Design review of an antibody Fv against a bacterial J domain-containing protein

The starting design was an antibody Fv whose loops sat across a largely helical site on a bacterial J domain-containing protein. The structures and all effects on binding were computed by a prediction model, so they are plausible estimates rather than measurements.

Target: MTSSRDYYGILGLKESASFEDIKKRFRQLALKYHPDRNPGDPISEEMFKLVAEAYHVLSDQERRRLYDHKGHEGLKERGYRGFKRTADVLRTFSSEFFDFLGIAGTGSQRHPSRGADLCF

Starting design: VH: QVQLQQPGAELVKPGASVKLSCKASGYTFTAAMMNWVKQRPGQGLEWIGNINPLSGRINYNEKFKRKATLTVDTSSSTAYMQLSSLTSDDSAVYYCVRLDLRDTSGLYWGQGTLVTVSA VL: DIVMTQAAPSVSVTPGESVSISCRSSKSLVNGAGDTMLYWFLQRPGQSPQLLIYRASNRFSGVPDRFSGSGSGTAFTLRISRVEAEDVGVYYCLQLREYPFTFGAGTKLELK

Predicted structure:
Amino acid sequence: MTSSRDYYGILGLKESASFEDIKKRFRQLALKYHPDRNPGDPISEEMFKLVAEAYHVLSDQERRRLYDHKGHEGLKERGYRGFKRTADVLRTFSSEFFDFLGIAGTGSQRHPSRGADLCF
Amino acid sequence: QVQLQQPGAELVKPGASVKLSCKASGYTFTAAMMNWVKQRPGQGLEWIGNINPLSGRINYNEKFKRKATLTVDTSSSTAYMQLSSLTSDDSAVYYCVRLDLRDTSGLYWGQGTLVTVSA
Amino acid sequence: DIVMTQAAPSVSVTPGESVSISCRSSKSLVNGAGDTMLYWFLQRPGQSPQLLIYRASNRFSGVPDRFSGSGSGTAFTLRISRVEAEDVGVYYCLQLREYPFTFGAGTKLELK
């Protein structure tokens, strides 16, 4: 039985998870399925996009609240779409990848969205 | 325990379409890719394509891109494959096959649907 | 496309003895994580396929320990010891390394 808790399951978290739990799991899973570590691997590619989608929804207070109450249908009604390609994930979270994947760089000027997102 | 329920048989006429169903239970539907596989009598197995039930992303074997259309209904945990413009070459058993994305330790096969295309 | 070759279309074995079934791939099935994306399954007469071995060498839950998989890269073997009547059927290998996913042609196991 599929439920509105699918994103929590993708991250291996309970619905009560804190933002820090969500961020920690995203870091772990995004590294595991990163396309640079998994070239030409369709299964890892799909997981990378799913993990990124889960993080994108659960790390934003408004998207998380909508998801918790109305599930995927609520997100869809508001025009939310997941990631089509791994390149889209990498662009969206470029500063997170620099910050928590241990890559020093000048890309840290972009931070995770905590409010309205044009993709929402 | 993972279960994939498919109707046993479909009898259809040439030129028609058929929509095959695969109802899933016993796992988180959106954490797995649903694959479809064709097996003709006395012949091997061919991968048709798969669908990610969460994102809706579909990957087709090029051979089937113009024959098959994959969809899902997450509210009912059901995957669908529509086969169009049926010919006798489409007579086969069609399996849905669940692949767990997280650890890739599970490939669970449905019981298959025998599609018979007959005038 | 990765071509999966099972050179023997059939094998015959005396009950209680052992048999090996071979599968070769046209390209390495090792992914970036070091996993070998090769799967073995059995289709008994009149039944749907069932998984035996995942990632080349791991027995799926509930599969007897007389089934074992080995090999790496491009050459793989399924070994069945103490063959029983319930082992009769067609054995297929499958690669999940890249799209399109592809199967071997199958090897039928028969009892003498």

Binder residues are marked VH or VL and numbered sequentially along each chain; unmarked residues belong to the target. VH L99, VH L101, VH T104 and VL L96 surrounded I43, while VL Y99 and VL F101 lay against P42. VH N52 and VH R57 made polar contacts with E46, and VL R97 hydrogen-bonded to the backbone of P39 and G40.

Round 1. VL G32E/A33Y replaced two small residues that grazed R37 and, for the alanine, N38. The predicted loss against the starting design was large. No reliable pose emerged; the bigger side chains may have crowded the target's loop.

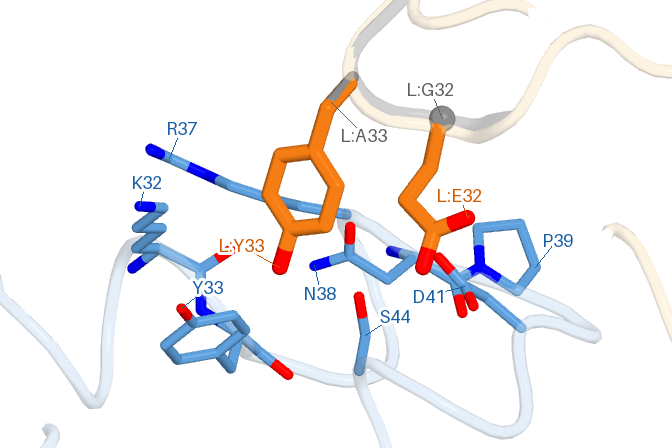
VL G32E/A33Y overlaid on the earlier pose near R37 and N38, with old side chains gray, new ones orange and target residues blue. Here and below, any dashes link polar atoms that lie close in one sampled model; only those that persist from model to model count as bonds in the text.

Round 2. VH L54V shortened a leucine resting on Y7, L50 and H72, and VL G32S replaced the glycine beside R37. The pair was predicted to destabilize the complex severely. The model could not place the variant with confidence, although valine may have been too short for that patch.

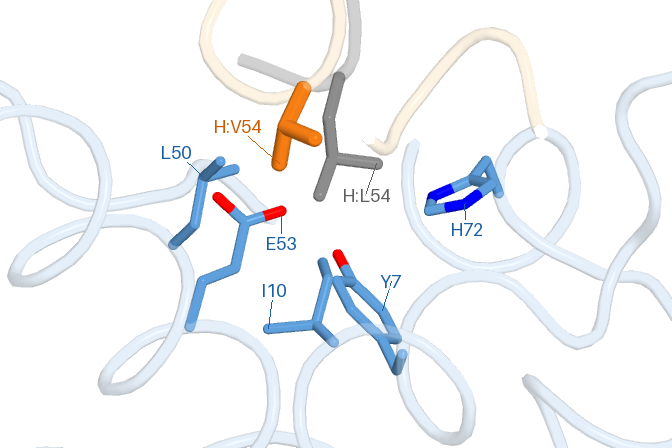
VH L54V overlaid on the earlier pose near Y7, L50 and H72.

Round 3. VH L101K altered a leucine against I43, E46 and M47, and VL F101V removed a ring from P42. A large predicted loss followed, again without a dependable pose. Adding charge to a mostly nonpolar contact and reducing the cover on proline were both plausible causes.

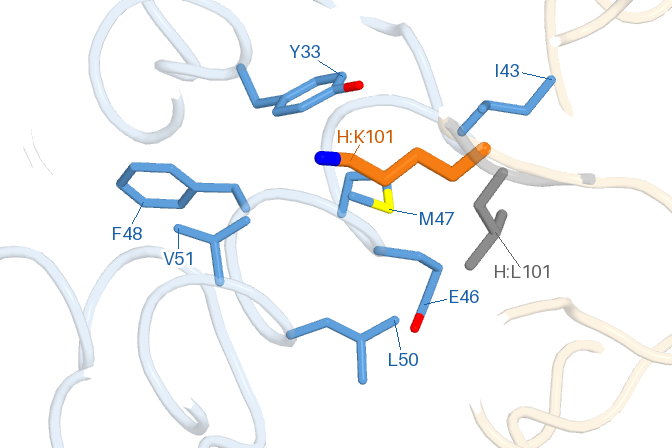
VH L101K overlaid on the earlier pose near I43, E46 and M47.

Round 4. VH T28S/L54I changed a threonine with no stable contact and the leucine on Y7, L50 and H72. This was predicted to stabilize the complex and became the running best. VH S28 stayed free, VH I54 packed against D6 and L50, and VL N31 lost a hydrogen bond to D41. Isoleucine's shape may have fitted better, though its effect was not isolated.

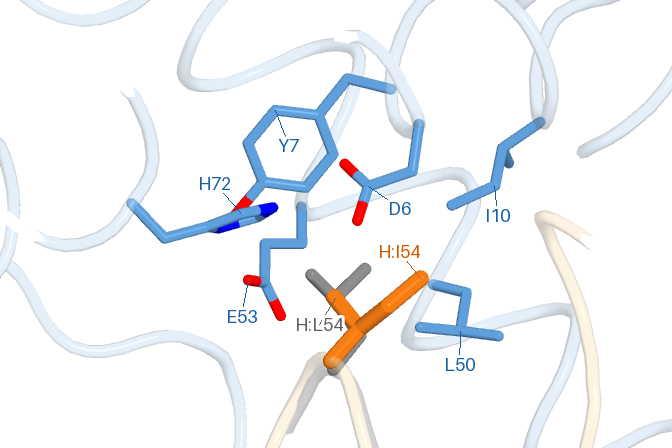
VH L54I with D6, Y7, L50 and H72.

Round 5. VH N52V/R102K replaced an asparagine hydrogen-bonded to E46 and an arginine bonded to the backbone of G9 and I10 and, through its own backbone, to Y33. The result was a predicted gain, and both were carried forward. VH V52 packed on E46 and L50, while VH K102 kept the G9 and Y33 bonds. Nonpolar contact with L50 may have outweighed the lost hydrogen bonds.

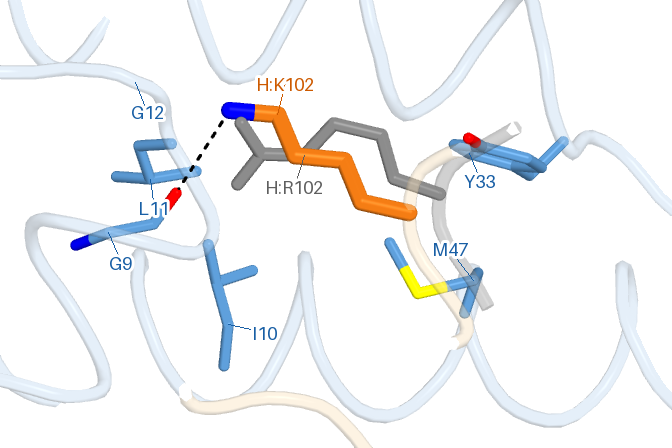
VH R102K with G9, I10 and Y33.

Round 6. VH Y27Q and VL N31D changed residues that brushed M1 and D41, respectively. Predicted stability was essentially unchanged, and neither was kept. The glutamine made no lasting contact, and the aspartate brought a like charge near D41, suggesting tolerance at these edges.

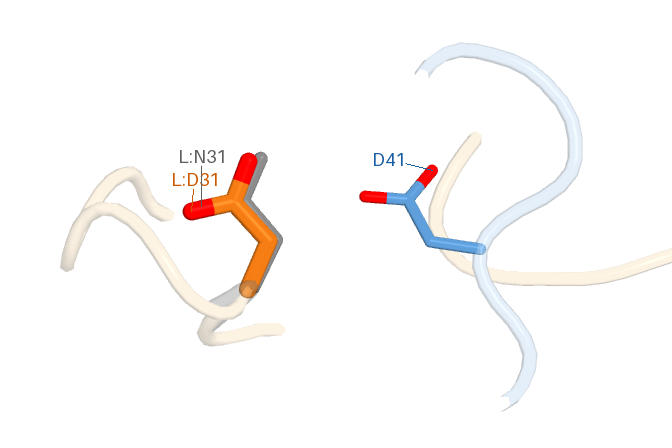
VL N31D beside D41.

Round 7. VH P53T replaced a proline lightly touching M1 and T2, and VL L96M a leucine lightly touching I43. Together they were predicted to destabilize the complex. The threonine lost contact, the methionine still only grazed I43, and VH L101 came off E46. Removing proline may have loosened its loop.

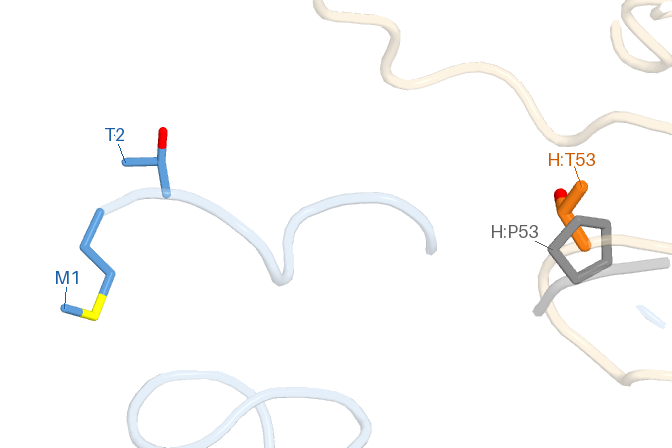
VH P53T near M1 and T2.

Round 8. VL M37V/Y99L changed a methionine at the edge of I43 and a tyrosine on P42. The prediction was about level, so the running best stood. The valine lost contact, but VL L99 still covered P42 and VL L96 settled against I43. Nonpolar bulk apparently sufficed at VL 99.

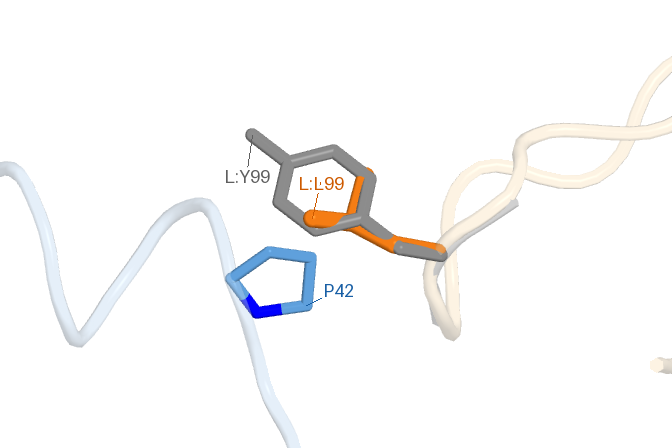
VL Y99L at P42, with the old binder overlaid on the new pose.

Round 9. VH M34F/R57W replaced a methionine without steady contacts and an arginine that formed a salt bridge with E46, lay against the like-charged K49 and bonded to the F83 backbone. A predicted gain made this the running best. VH W57 packed on R81, F83 and K84 and hydrogen-bonded to the backbone of G82 and F83. VH F34, VH Y27 and VH T30 engaged M1, while VH K102 lost its G9 bond and VH L101 left E46. Broader packing and relief of charge repulsion may have repaid the lost salt bridge.

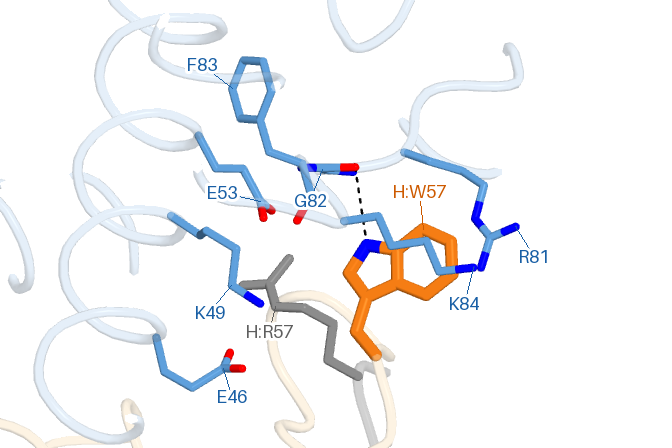
VH R57W with E46, K49 and the R81 to K84 loop.

Round 10. VL R97I/E98I replaced the arginine bonded to the P39 and G40 backbone and a glutamate skimming G40 and P42. The complex was predicted to be far less stable. Both isoleucines made only glancing contact, and VH Y27 left M1. Losing a donor for exposed backbone carbonyls was a likely cost.

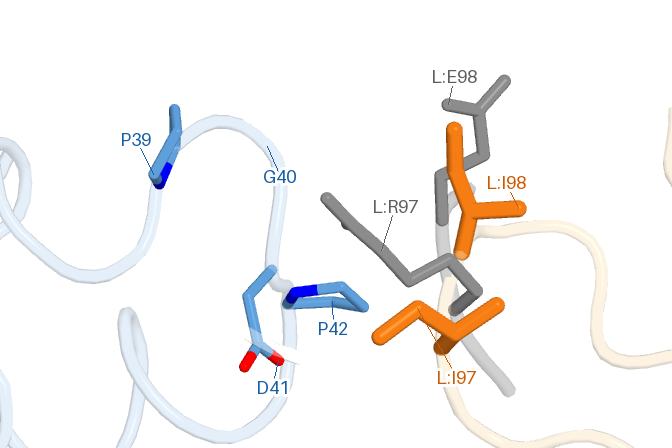
VL R97I/E98I along P39, G40, D41 and P42.

Round 11. VH M33W enlarged a residue on I43 and E46, and VL L96V shortened one on I43. The predicted loss was large. Tryptophan reached P42 as well, whereas valine only skimmed P42 and I43. The fit around I43 may have tolerated little redistribution of bulk.

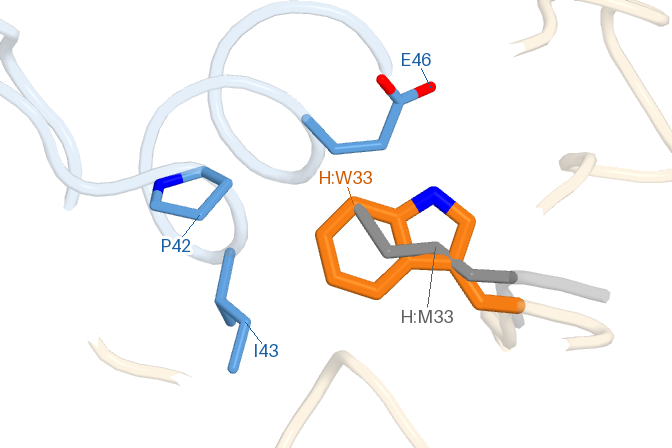
VH M33W against P42, I43 and E46.

Round 12. VH F34M/I54L restored two starting residues, replacing a phenylalanine on M1 and an isoleucine on D6 and L50. This was predicted to destabilize the complex. Leucine returned to Y7, L50 and H72, but VH M34, VH Y27 and VH T30 lacked the M1 contacts. That supported the replaced pair without separating their contributions.

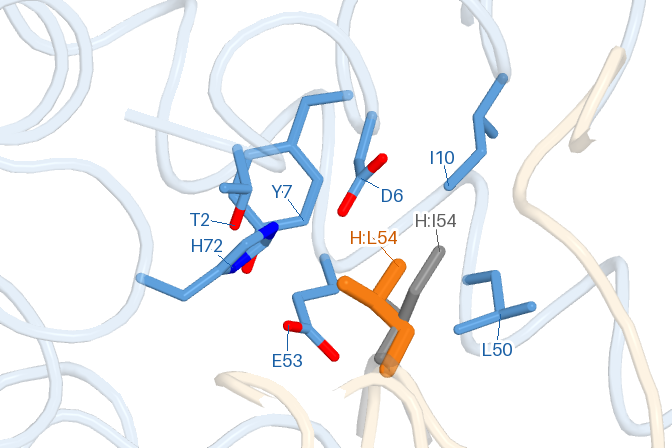
VH I54L with D6, Y7, L50 and H72.

Round 13. VH S55G removed a side chain grazing E46, L50 and E53, and VL A33T enlarged one grazing N38. A large predicted loss resulted. Glycine made no steady contact, threonine still grazed N38, and VH Y27 and VH F29 left M1 and I10, respectively. The small local changes did not explain so large an effect.

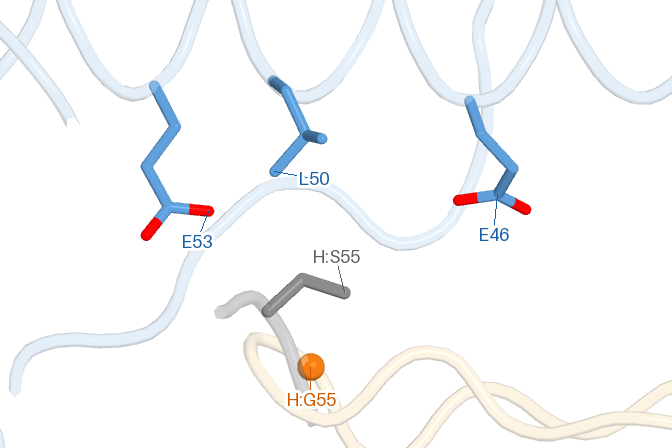
VH S55G near E46, L50 and E53.

Round 14. VH W57R removed the tryptophan from the R81 to K84 loop, and VL G32S changed the glycine near R37 and N38. The variant showed a predicted loss. Arginine formed salt bridges with E46 and E53 but again neighbored K49, and serine bonded to the R37 backbone. These polar contacts apparently did not make up for the lost packing there and at M1. Since a pose survived with this serine, suspicion in round 2 shifted toward VH L54V, though the backgrounds differed.

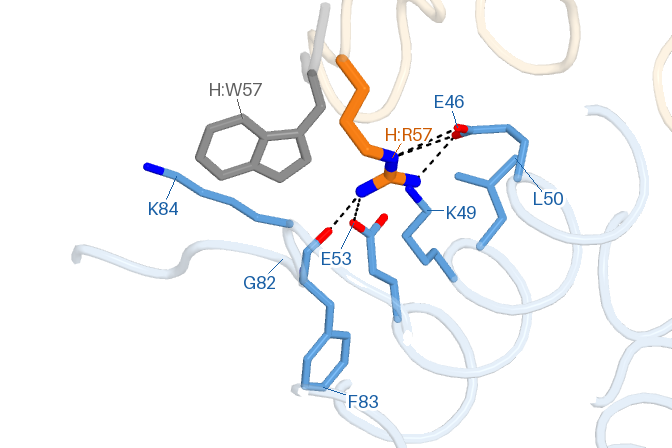
VH W57R with E46, K49, E53, F83 and K84.

Round 15. VH T30A/K102F replaced a threonine that packed on M1 and T2 and hydrogen-bonded to D6, and a lysine just touching Y33. The pair was predicted to destabilize the complex greatly. Alanine only packed on D6, while phenylalanine's backbone bonded to Y33. Losing threonine's hold on the N-terminal segment was a possible cause.

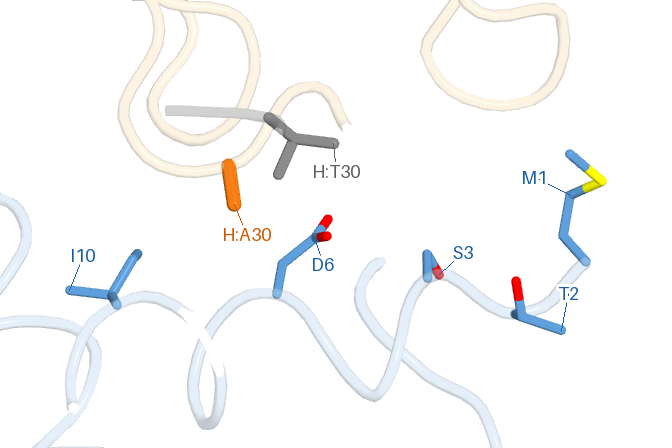
VH T30A near M1, T2 and D6.

Round 16. VH P53G took a proline off M1, and VL L96E replaced the leucine on I43. The predicted loss was again large. The pose shifted, glycine lost contact, and glutamate merely brushed P42 and I43. Charge beside a nonpolar patch and a more flexible loop could each have contributed.

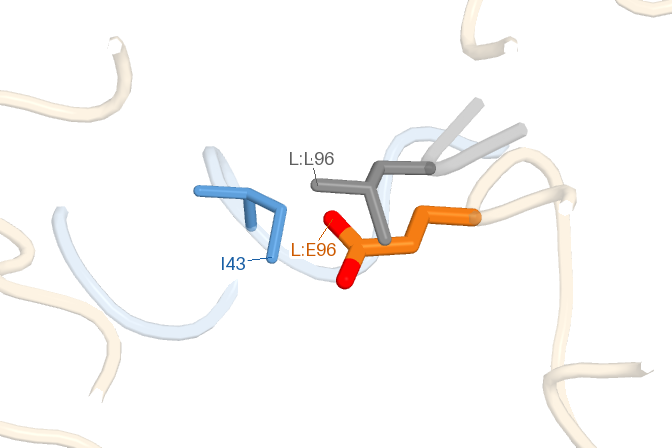
VL L96E beside I43.

Round 17. VH F34L/T104N changed the phenylalanine on M1 and a threonine on I43. This was predicted to destabilize the complex strongly. Asparagine still packed on I43, but VH L34 made no steady contact and neighboring M1 contacts disappeared. The ring may have supported that arrangement, or asparagine may have suited I43 poorly.

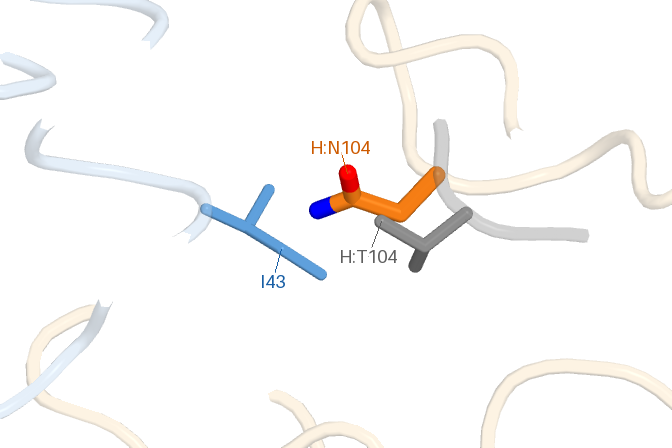
VH T104N against I43.

The overall best came from round 9 and carried VH T28S/M34F/N52V/L54I/R57W/R102K, with VL unchanged. Its modelled interface was confident, and its predicted gain over the start was large.

Final design: VH: QVQLQQPGAELVKPGASVKLSCKASGYSFTAAMFNWVKQRPGQGLEWIGNIVPISGWINYNEKFKRKATLTVDTSSSTAYMQLSSLTSDDSAVYYCVRLDLKDTSGLYWGQGTLVTVSA VL: DIVMTQAAPSVSVTPGESVSISCRSSKSLVNGAGDTMLYWFLQRPGQSPQLLIYRASNRFSGVPDRFSGSGSGTAFTLRISRVEAEDVGVYYCLQLREYPFTFGAGTKLELK

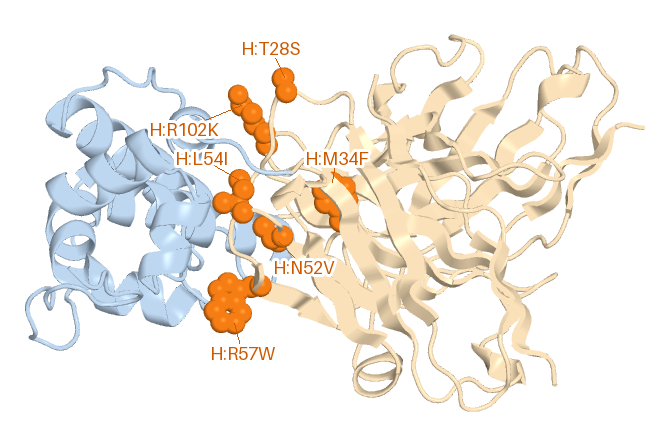
The final complex, with the target pale blue, the binder pale orange and side chains that differ from the start as orange spheres.

The predictions favored a close, mostly nonpolar fit around P42, I43 and M47, supplied by VH M33, VH L99, VH L101, VH T104, VL L96, VL F101 and tyrosine or leucine at VL 99. They favored valine at VH 52 and isoleucine at VH 54 over L50, tryptophan at VH 57 against the R81 to K84 loop, and a hydrogen-bond donor such as VL R97 for the P39 and G40 backbone. VH T30, VH F34 and VH P53 held the N-terminus, although M1 contacts changed even after distant replacements and deserved less trust.

The predictions disfavored charge or major size changes around P42 and I43, bulk at VL 32 and VL 33, glycine at VH 53 or VH 55, and trading the tryptophan's packing for salt bridges. Because every round paired two replacements, these preferences for single positions remained inferences.